The starting design is an 86-residue minibinder set against a bacterial Mor transcription activator domain-containing protein. Its single strand pairs with strands of the target, its first and third helices lie against target helices, and its second helix covers a cluster of target tyrosines.

Target: MRYQKANEILPEELVELIQNYIDGEYVYIPRKQENKRTWGQQTGAREERRLRDRSIYADYVSGICVKLLAERYYLSEKSIQRIVLQEKKSKEKQ

Starting design: HHHDEEQARLLERDIEIVRGMLAALRAGDLKDVDYFEGPGAKGSPEAALAEARRHPEEARRRNIAVMEAILAELQRRLRETRARLQ

Predicted complex (target, then binder):
């Protein structure tokens, strides 16, 4: 008998969407046992997240505001601000 | 265009993930689970899981309803994104 926090294996925008539907609660979903293809999808999701973050930062530098970025990318403004800061630090150390 | 094309692909993937979760919920038990923590969630994940096991049919119905609402919202977003590509 075990559980695993879904934030570690699901796309960030999906996690944020699910959290908007649950307020102060936990939702438990049985793990799919018959199909073991999750590792490949997780790897692809990481690469897509990296490309997304670069696109977010490029848009930010071009002058698009955090609120519009949040709407465009289906993320919270807090997540957009975090991503922008992380990308800015990465560029500054190059 | 390129941004919208990438968003459509992400939405399609998210829809498939949620469909898989719904299939597991409809077939499933609570032995091996993933969990989601809402804003301001109280108590430990272990305590919340134990409570869900005391009322397993209610917990299952609620989880299905949440995931069905999420699926509908993802599908709505995908239709809007595809409309922008036309």
């Amino acid at each position: 008998m075990r559980y695993q926090k879904a934030n570690e294996i699901l796309p960030e925008e999906l996690v944020e969407l699910i959290q908007n539907y649950i307020d102060g609660e936990y939702v438990y979903i049985p793990r799919k046992q018959e199909n073991k293809r999750t590792w490949g999808q997780q790897t692809g999701a990481r690469e897509e997240r990296r490309l997304r973050d670069r696109s977010i930062y490029a848009d930010y530098v071009s002058g698009i505001c955090v609120k519009l970025l949040a709407e465009r990318y289906y993320l919270s403004e807090k997540s957009i601000q975090r991503i922008v800061l992380q990308e800015k630090k990465s560029k500054e150390k190059q | 265009h390129h941004h919208d094309e990438e968003q459509a692909r992400l939405l399609e993937r998210d829809i498939e993930i949620v469909r898989g979760m719904l299939a597991a919920l409809r077939a499933g038990d609570l032995k091996d689970v993933d969990y989601f923590e809402g804003p301001g969630a109280k108590g430990s994940p272990e305590a919340a899981l134990a409570e869900a096991r005391r009322h397993p049919e209610e917990a299952r119905r609620r989880n299905i309803a949440v995931m069905e609402a999420i699926l509908a919202e993802l599908q709505r977003r995908l239709r809007e994104t595809r409309a922008r590509l036309q």

No experiment stands behind the structures or binding outcomes described here; all are predictions. Each variant carries mutations in the binder and is compared with the parent sequence, the best design up to that point.

## Positions 37 and 48

With methionine in place of Glu37 and isoleucine in place of Ala48, the predicted interaction is unaffected. Strand position 37 gives up a salt bridge to target Lys5 and a hydrogen bond to Gln19, while both new residues still touch target Tyr26. The salt bridge appears dispensable.

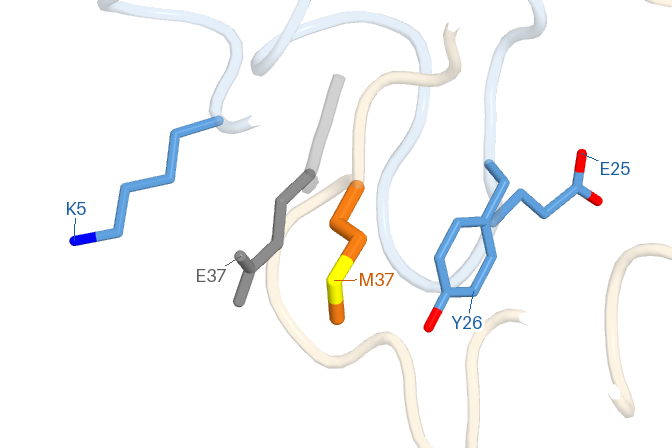
Methionine in place of Glu37 near target Lys5 and Tyr26, with the old side chain gray, the new one orange and target residues blue. These views use one predicted model apiece and draw its polar contacts as dashes; the text counts only contacts that most of the models share.

## Position 48

Leucine in place of Ala48 is predicted to be neutral for binding. This second-helix residue keeps target Tyr26 but loses Tyr28, so the extra bulk finds no new partner.

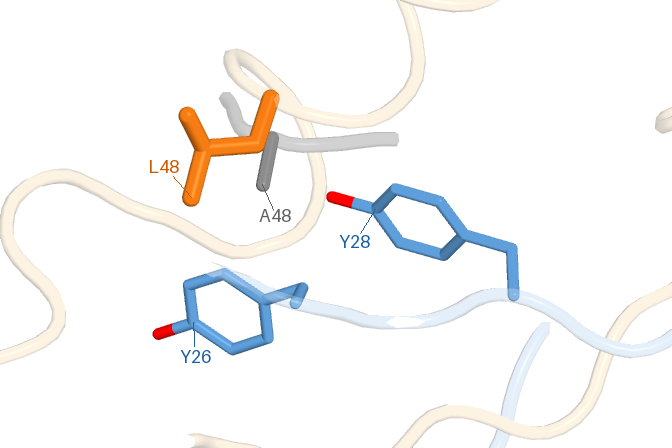
Leucine in place of Ala48, beside target Tyr26 and Tyr28.

## Positions 36 and 73

With tyrosine in place of Phe36 and aspartate in place of Glu73, the binder is expected to bind less tightly. In the parent sequence, Phe36 sits among target Ala6, Leu10, Ile18 and Ile29, and Glu73 touches target Leu17. The variant cannot be placed reliably, so its contacts are unknown. Burying a hydroxyl among hydrophobic groups is a plausible cost, but the shorter aspartate may also contribute.

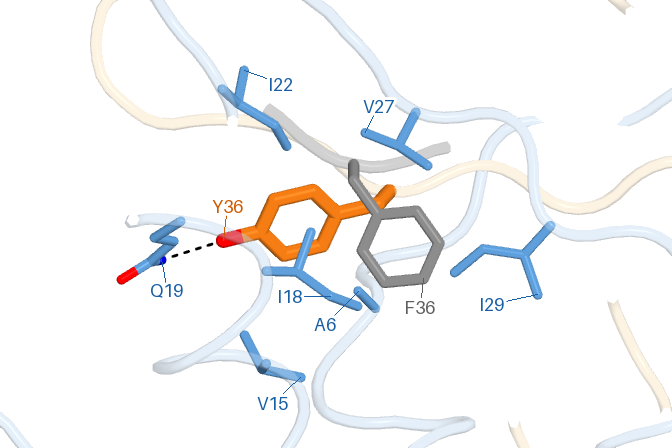
Tyrosine in place of Phe36, with target Ala6, Ile18 and Ile29.

## Position 35

The modelled interaction is unchanged by phenylalanine in place of Tyr35. This strand residue loses its contacts with target Lys5 and Ala6, yet stays against Tyr3, Tyr26 and Tyr28, suggesting that the hydroxyl matters little.

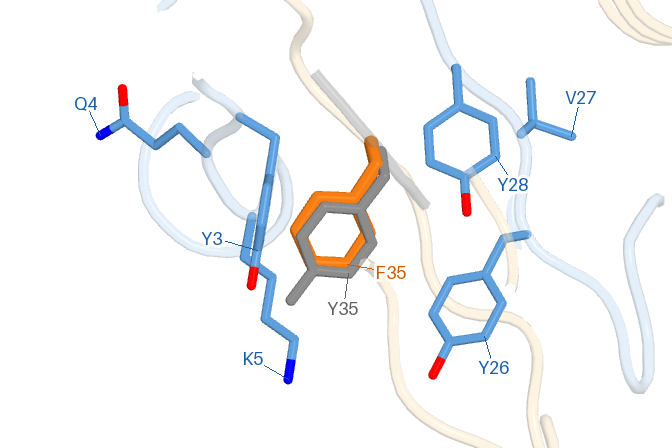
Phenylalanine in place of Tyr35, among target Tyr3, Tyr26 and Tyr28.

## Positions 24 and 32

Asparagine in place of Ala24, together with valine in place of Asp32, is predicted to be neutral. On the first helix, Asn24 adds a hydrogen bond to the backbone of target Pro30 and reaches Trp39. Val32 retains the backbone pairing with target Arg31. Added contacts do not guarantee a gain.

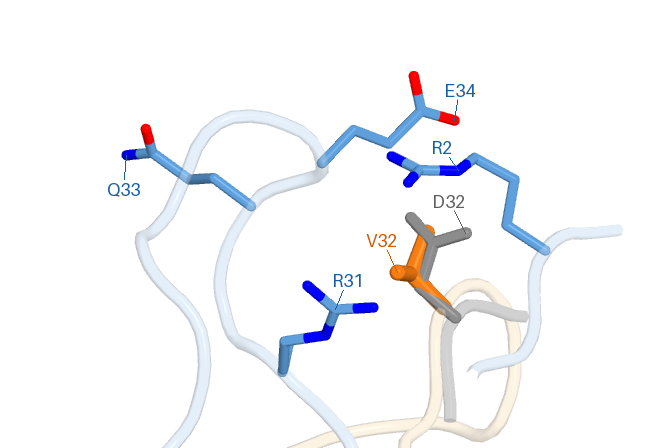
Valine in place of Asp32, near target Arg2 and Arg31.

## Position 14

With proline in place of Asp14, the binder is expected to bind just as tightly. The mutation removes a negative charge near target Glu13 and preserves contact with Leu14. Proline tends to strain a helix, which may cancel any relief from repulsion.

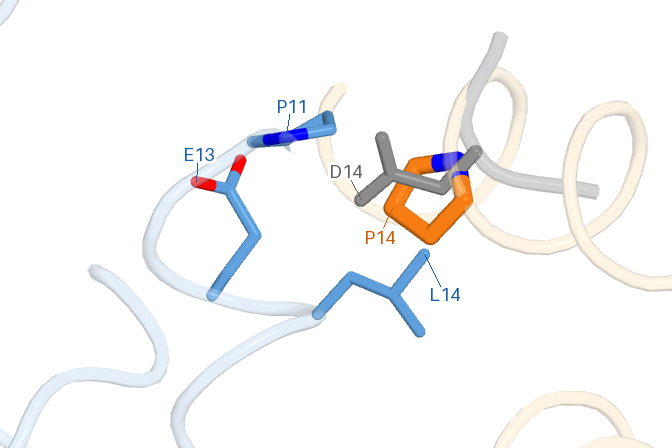
Proline in place of Asp14, near target Glu13 and Leu14.

## Positions 7 and 33

Given glutamate in place of both Gln7 and Val33, the computed interaction holds steady. Glu7 gains a hydrogen bond to target Tyr74, whereas Glu33 loses the valine's backbone pairing and its packing against target Tyr3, Tyr28 and Ile29. The contacts do not explain why that loss is tolerated.

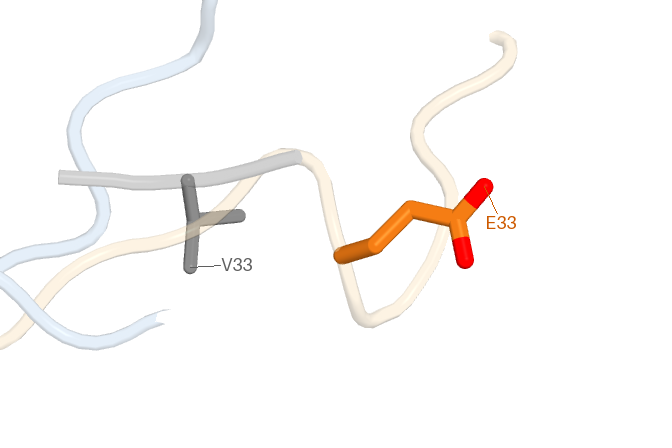
Glutamate in place of Val33, with the old binder laid onto the new pose.

## Position 38

Histidine in place of Gly38 is predicted to be neutral for binding. This loop position still hydrogen-bonds to the backbone of target Glu25 and now touches Gln19 and Ile22. Contacts lost at binder Leu25 and Val33 may offset the additions.

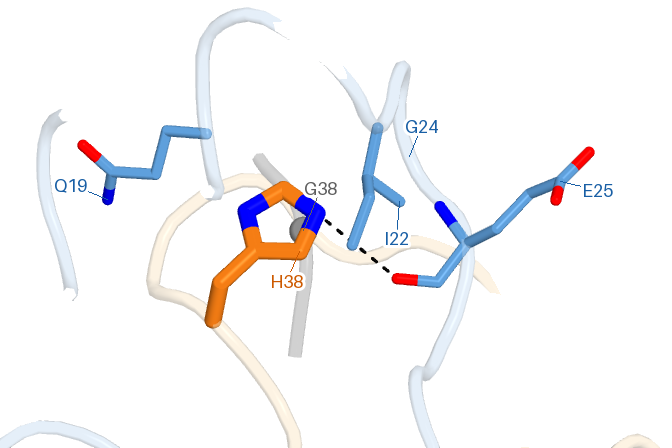
Histidine in place of Gly38 near target Gln19, Ile22 and Glu25, with the old binder overlaid on the new pose.

## Position 13

With histidine in place of Arg13, the binder is expected to bind more tightly. This first-helix position trades a salt bridge with target Glu48 for packing against Ala45, and binder Leu10 gains contact with target Arg49. Exposed salt bridges are often worth little, and a compact ring may fit this surface better. His13 joins the parent sequence.

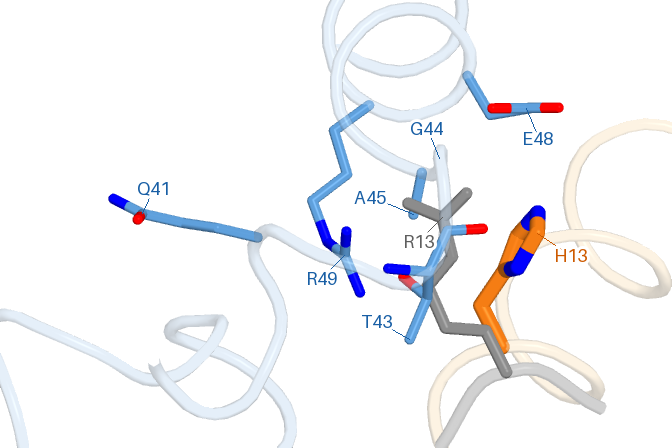
Histidine in place of Arg13, near target Ala45, Glu48 and Arg49.

## Position 35 again

The predicted interaction is unaffected by tryptophan in place of Tyr35. The larger ring keeps target Tyr28 and exchanges Lys5 and Tyr26 for Met1. All three aromatic side chains seem to serve here.

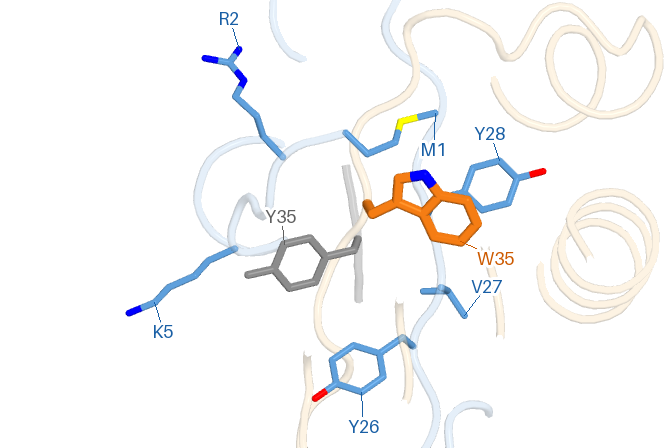
Tryptophan in place of Tyr35, near target Met1, Tyr26 and Tyr28.

## Position 25

Isoleucine in place of Leu25 is predicted to be neutral. This first-helix residue lets go of target Pro30 but stays on Ile29, apparently preserving enough hydrophobic contact.

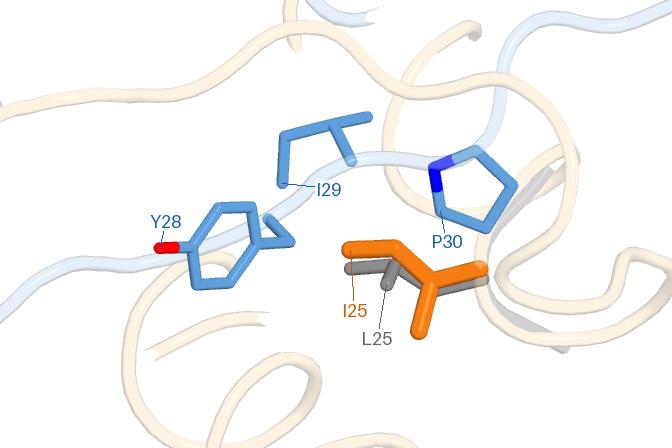
Isoleucine in place of Leu25, beside target Ile29 and Pro30.

## Positions 38 and 51

With isoleucine in place of Gly38 and histidine in place of Glu51, binding is expected to be about as tight. Ile38 meets target Ile18, Gln19 and Val27, but its loop loses backbone hydrogen bonds to target Gly24 and Glu25, perhaps an even trade. Position 51 has no lasting contact in either form.

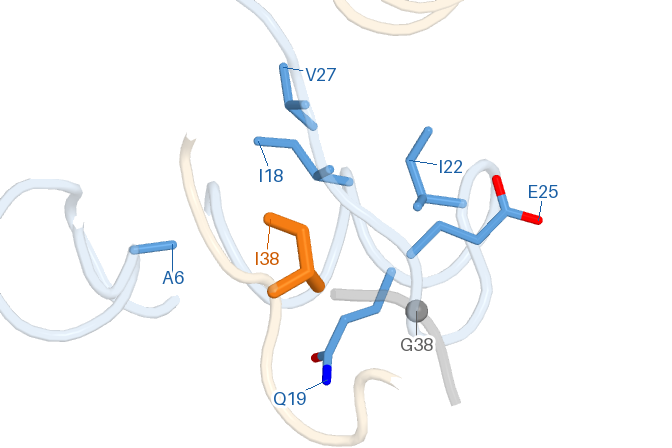
Isoleucine in place of Gly38 near target Ile18, Gln19 and Val27, with the old binder overlaid on the new pose.

## Positions 77 and 81

With glutamate in place of Arg77 and serine in place of Thr81, the modelled interaction suffers. In the parent sequence, Arg77 lies against target Leu17 and Tyr74, and Thr81 grazes that tyrosine. Neither replacement holds a contact, although binder Asp4 and Arg84 now reach target Tyr74. Arginine's long side chain may help seat the third helix, but the two mutations cannot be separated.

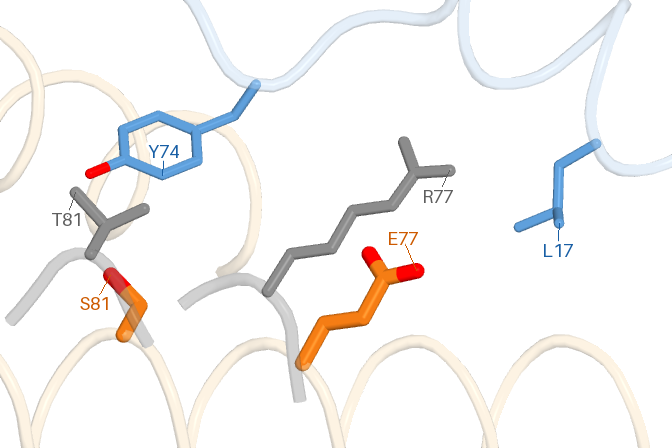
Glutamate in place of Arg77 and serine in place of Thr81, with target Leu17 and Tyr74.

## Positions 29 and 30

Isoleucine in place of Asp29, with tyrosine in place of Leu30, is predicted to be neutral. Both loop positions start at the fringe of the interface. Tyr30 settles against target Pro30 while Ile29 remains marginal, so this loop probably contributes little.

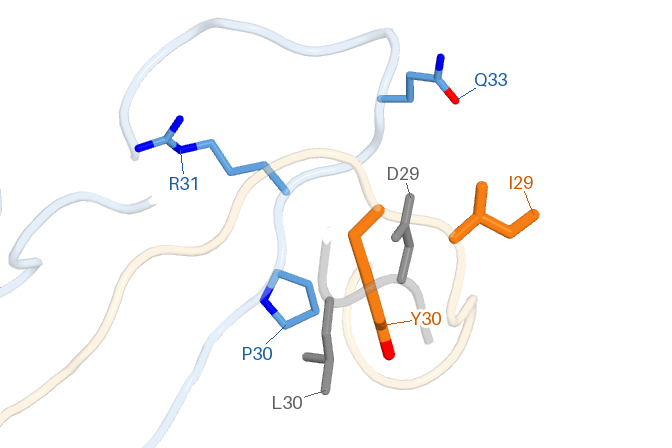
Isoleucine in place of Asp29 and tyrosine in place of Leu30 near target Pro30, Arg31 and Gln33, with the old binder overlaid on the new pose.

## Positions 24 and 34

With asparagine in place of Ala24 and isoleucine in place of Asp34, the binder is expected to bind far more tightly. Strand position 34 surrenders a salt bridge to target Arg31, keeps its backbone pairing, and now nestles among target Ala6, Leu10, Ile29 and Trp39. A beta-branched hydrophobic residue suits both a strand and these neighbors. Asn24 hydrogen-bonds to target Asn35 and the Pro30 backbone.

Asn24 brings no gain when paired with Val32, which hints that Ile34 matters more, though neither mutation is tested alone. Both enter the parent sequence.

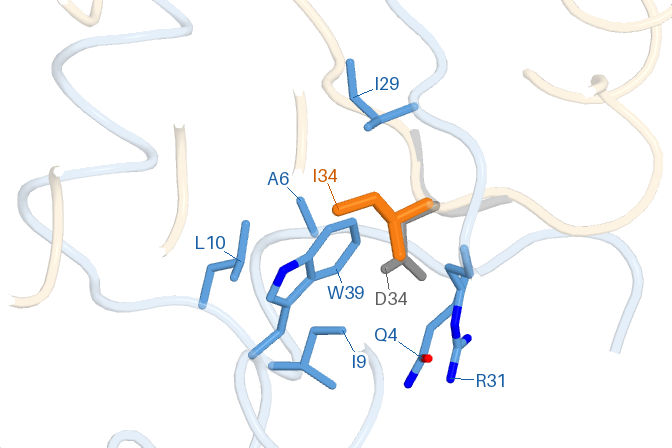
Isoleucine in place of Asp34, among target Ala6, Leu10, Ile29, Arg31 and Trp39.

## Position 33

The computed interaction is unaffected by isoleucine in place of Val33. Backbone bonds to target Arg2 and Gln4 persist, as does packing against Tyr3, Tyr28 and Ile29. The extra carbon seems simply to be accommodated.

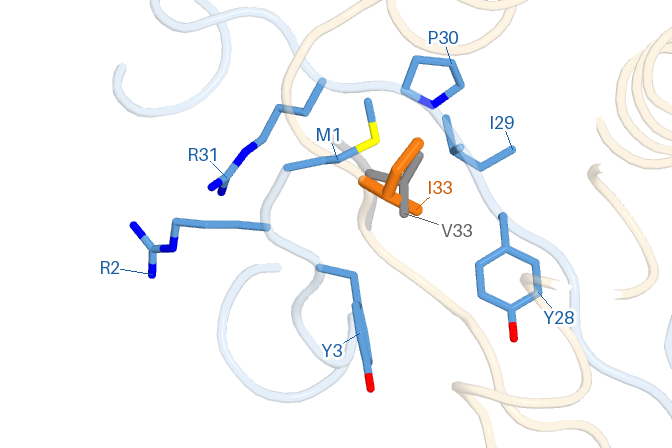
Isoleucine in place of Val33, beside target Tyr3, Tyr28 and Ile29.

## Positions 34 and 37

Aspartate in place of Ile34, with valine in place of Glu37, is predicted to be detrimental to binding. Asp34 recovers the salt bridge to target Arg31 but loses its hydrophobic contacts, and binder positions 33 and 34 both lose backbone pairing. Val37 shifts from target Tyr26 to Ala6 and Ile18. The result fits a preference for isoleucine at 34, although valine may share the blame.

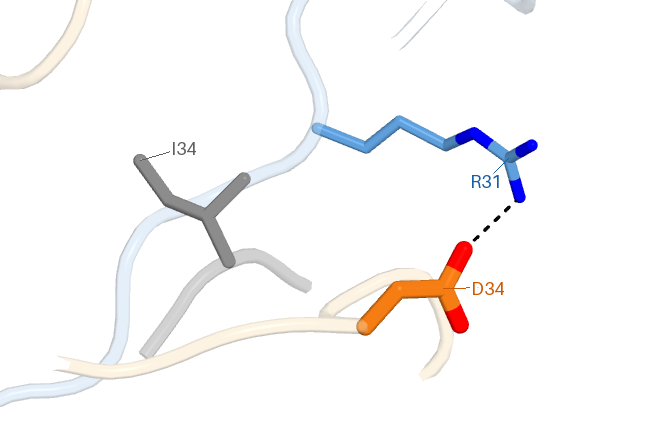
Aspartate in place of Ile34 near target Arg31, with the old binder overlaid on the new pose.

## Position 10

With tyrosine in place of Leu10, the binder is expected to bind far less tightly. Tyrosine keeps the contacts with target Glu48, Arg49 and Arg52 and even adds a hydrogen bond to the Glu48 backbone. Elsewhere, binder Glu6 loses target Leu51, and binder Arg77 loses target Leu17 and Tyr74. The bulky ring may shift how the helices sit, since local contacts alone do not explain so large a drop.

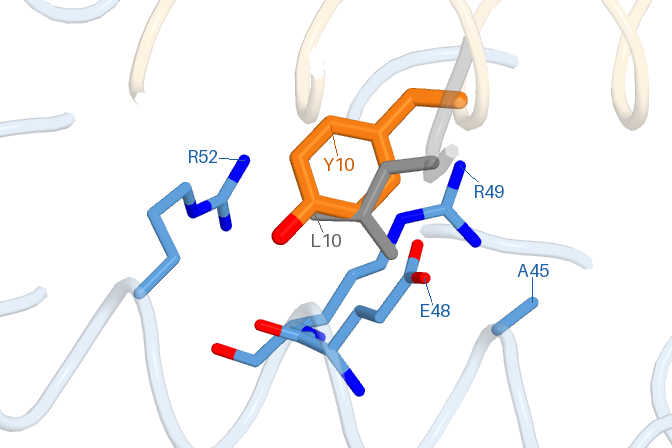
Tyrosine in place of Leu10, against target Glu48, Arg49 and Arg52.

## Position 70

With alanine in place of Ile70, the predicted interaction benefits. This third-helix residue keeps target Ile18 and Tyr21 and releases Leu17. Farther away, binder His13 gains a hydrogen bond to target Gln42, and binder Asp32 gains a salt bridge to target Lys36. A smaller side chain may let the two proteins settle together more comfortably. Ala70 is kept.

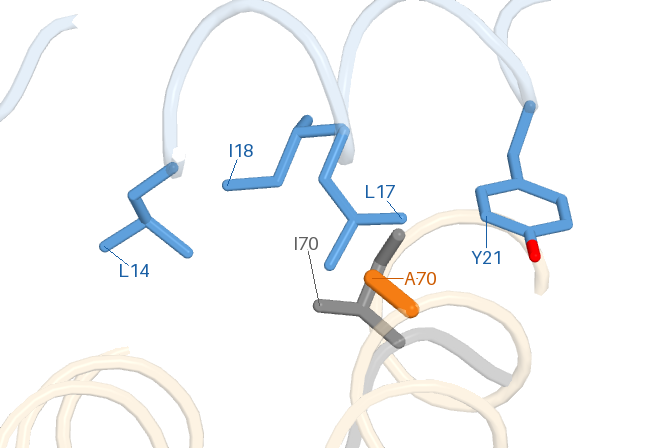
Alanine in place of Ile70, near target Leu17, Ile18 and Tyr21.

## What the predictions favor

The best design carries His13, Asn24, Ile34 and Ala70, and is predicted to bind far better than the starting design.

Final design: HHHDEEQARLLEHDIEIVRGMLANLRAGDLKDVIYFEGPGAKGSPEAALAEARRHPEEARRRNIAVMEAALAELQRRLRETRARLQ

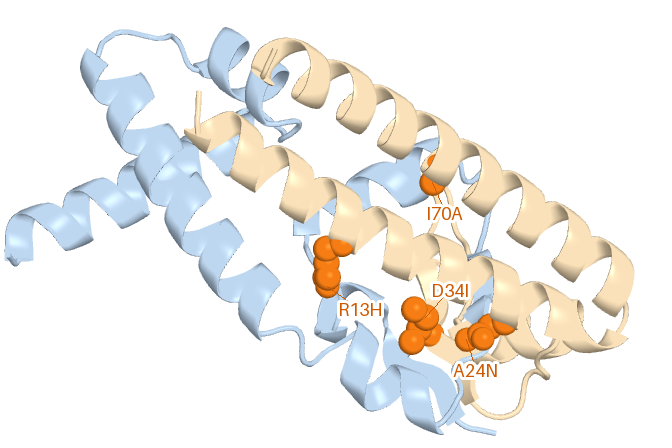
The final complex, with the target pale blue, the binder pale orange and side chains that differ from the start as orange spheres.

The predictions favor a binder strand that pairs with the target's backbone and offers hydrophobic side chains: isoleucine at 34 toward target Ala6 and Trp39, an aromatic ring at 35, and phenylalanine at 36. On the first helix, they favor leucine at 10, histidine over arginine at 13, and asparagine at 24 in company with Ile34. On the third, they favor a small alanine at 70 and keeping Arg77 with Thr81. Binder positions 14, 25, 38 and 48 tolerate the replacements tried.

The clearest thing to avoid is tyrosine at 10. Aspartate at 34, tyrosine at 36 and glutamate at 77 are also suspect, although each is judged only alongside another mutation. Overall, the models suggest that this target rewards side chains that fit its surface more than it rewards extra bulk or any single salt bridge.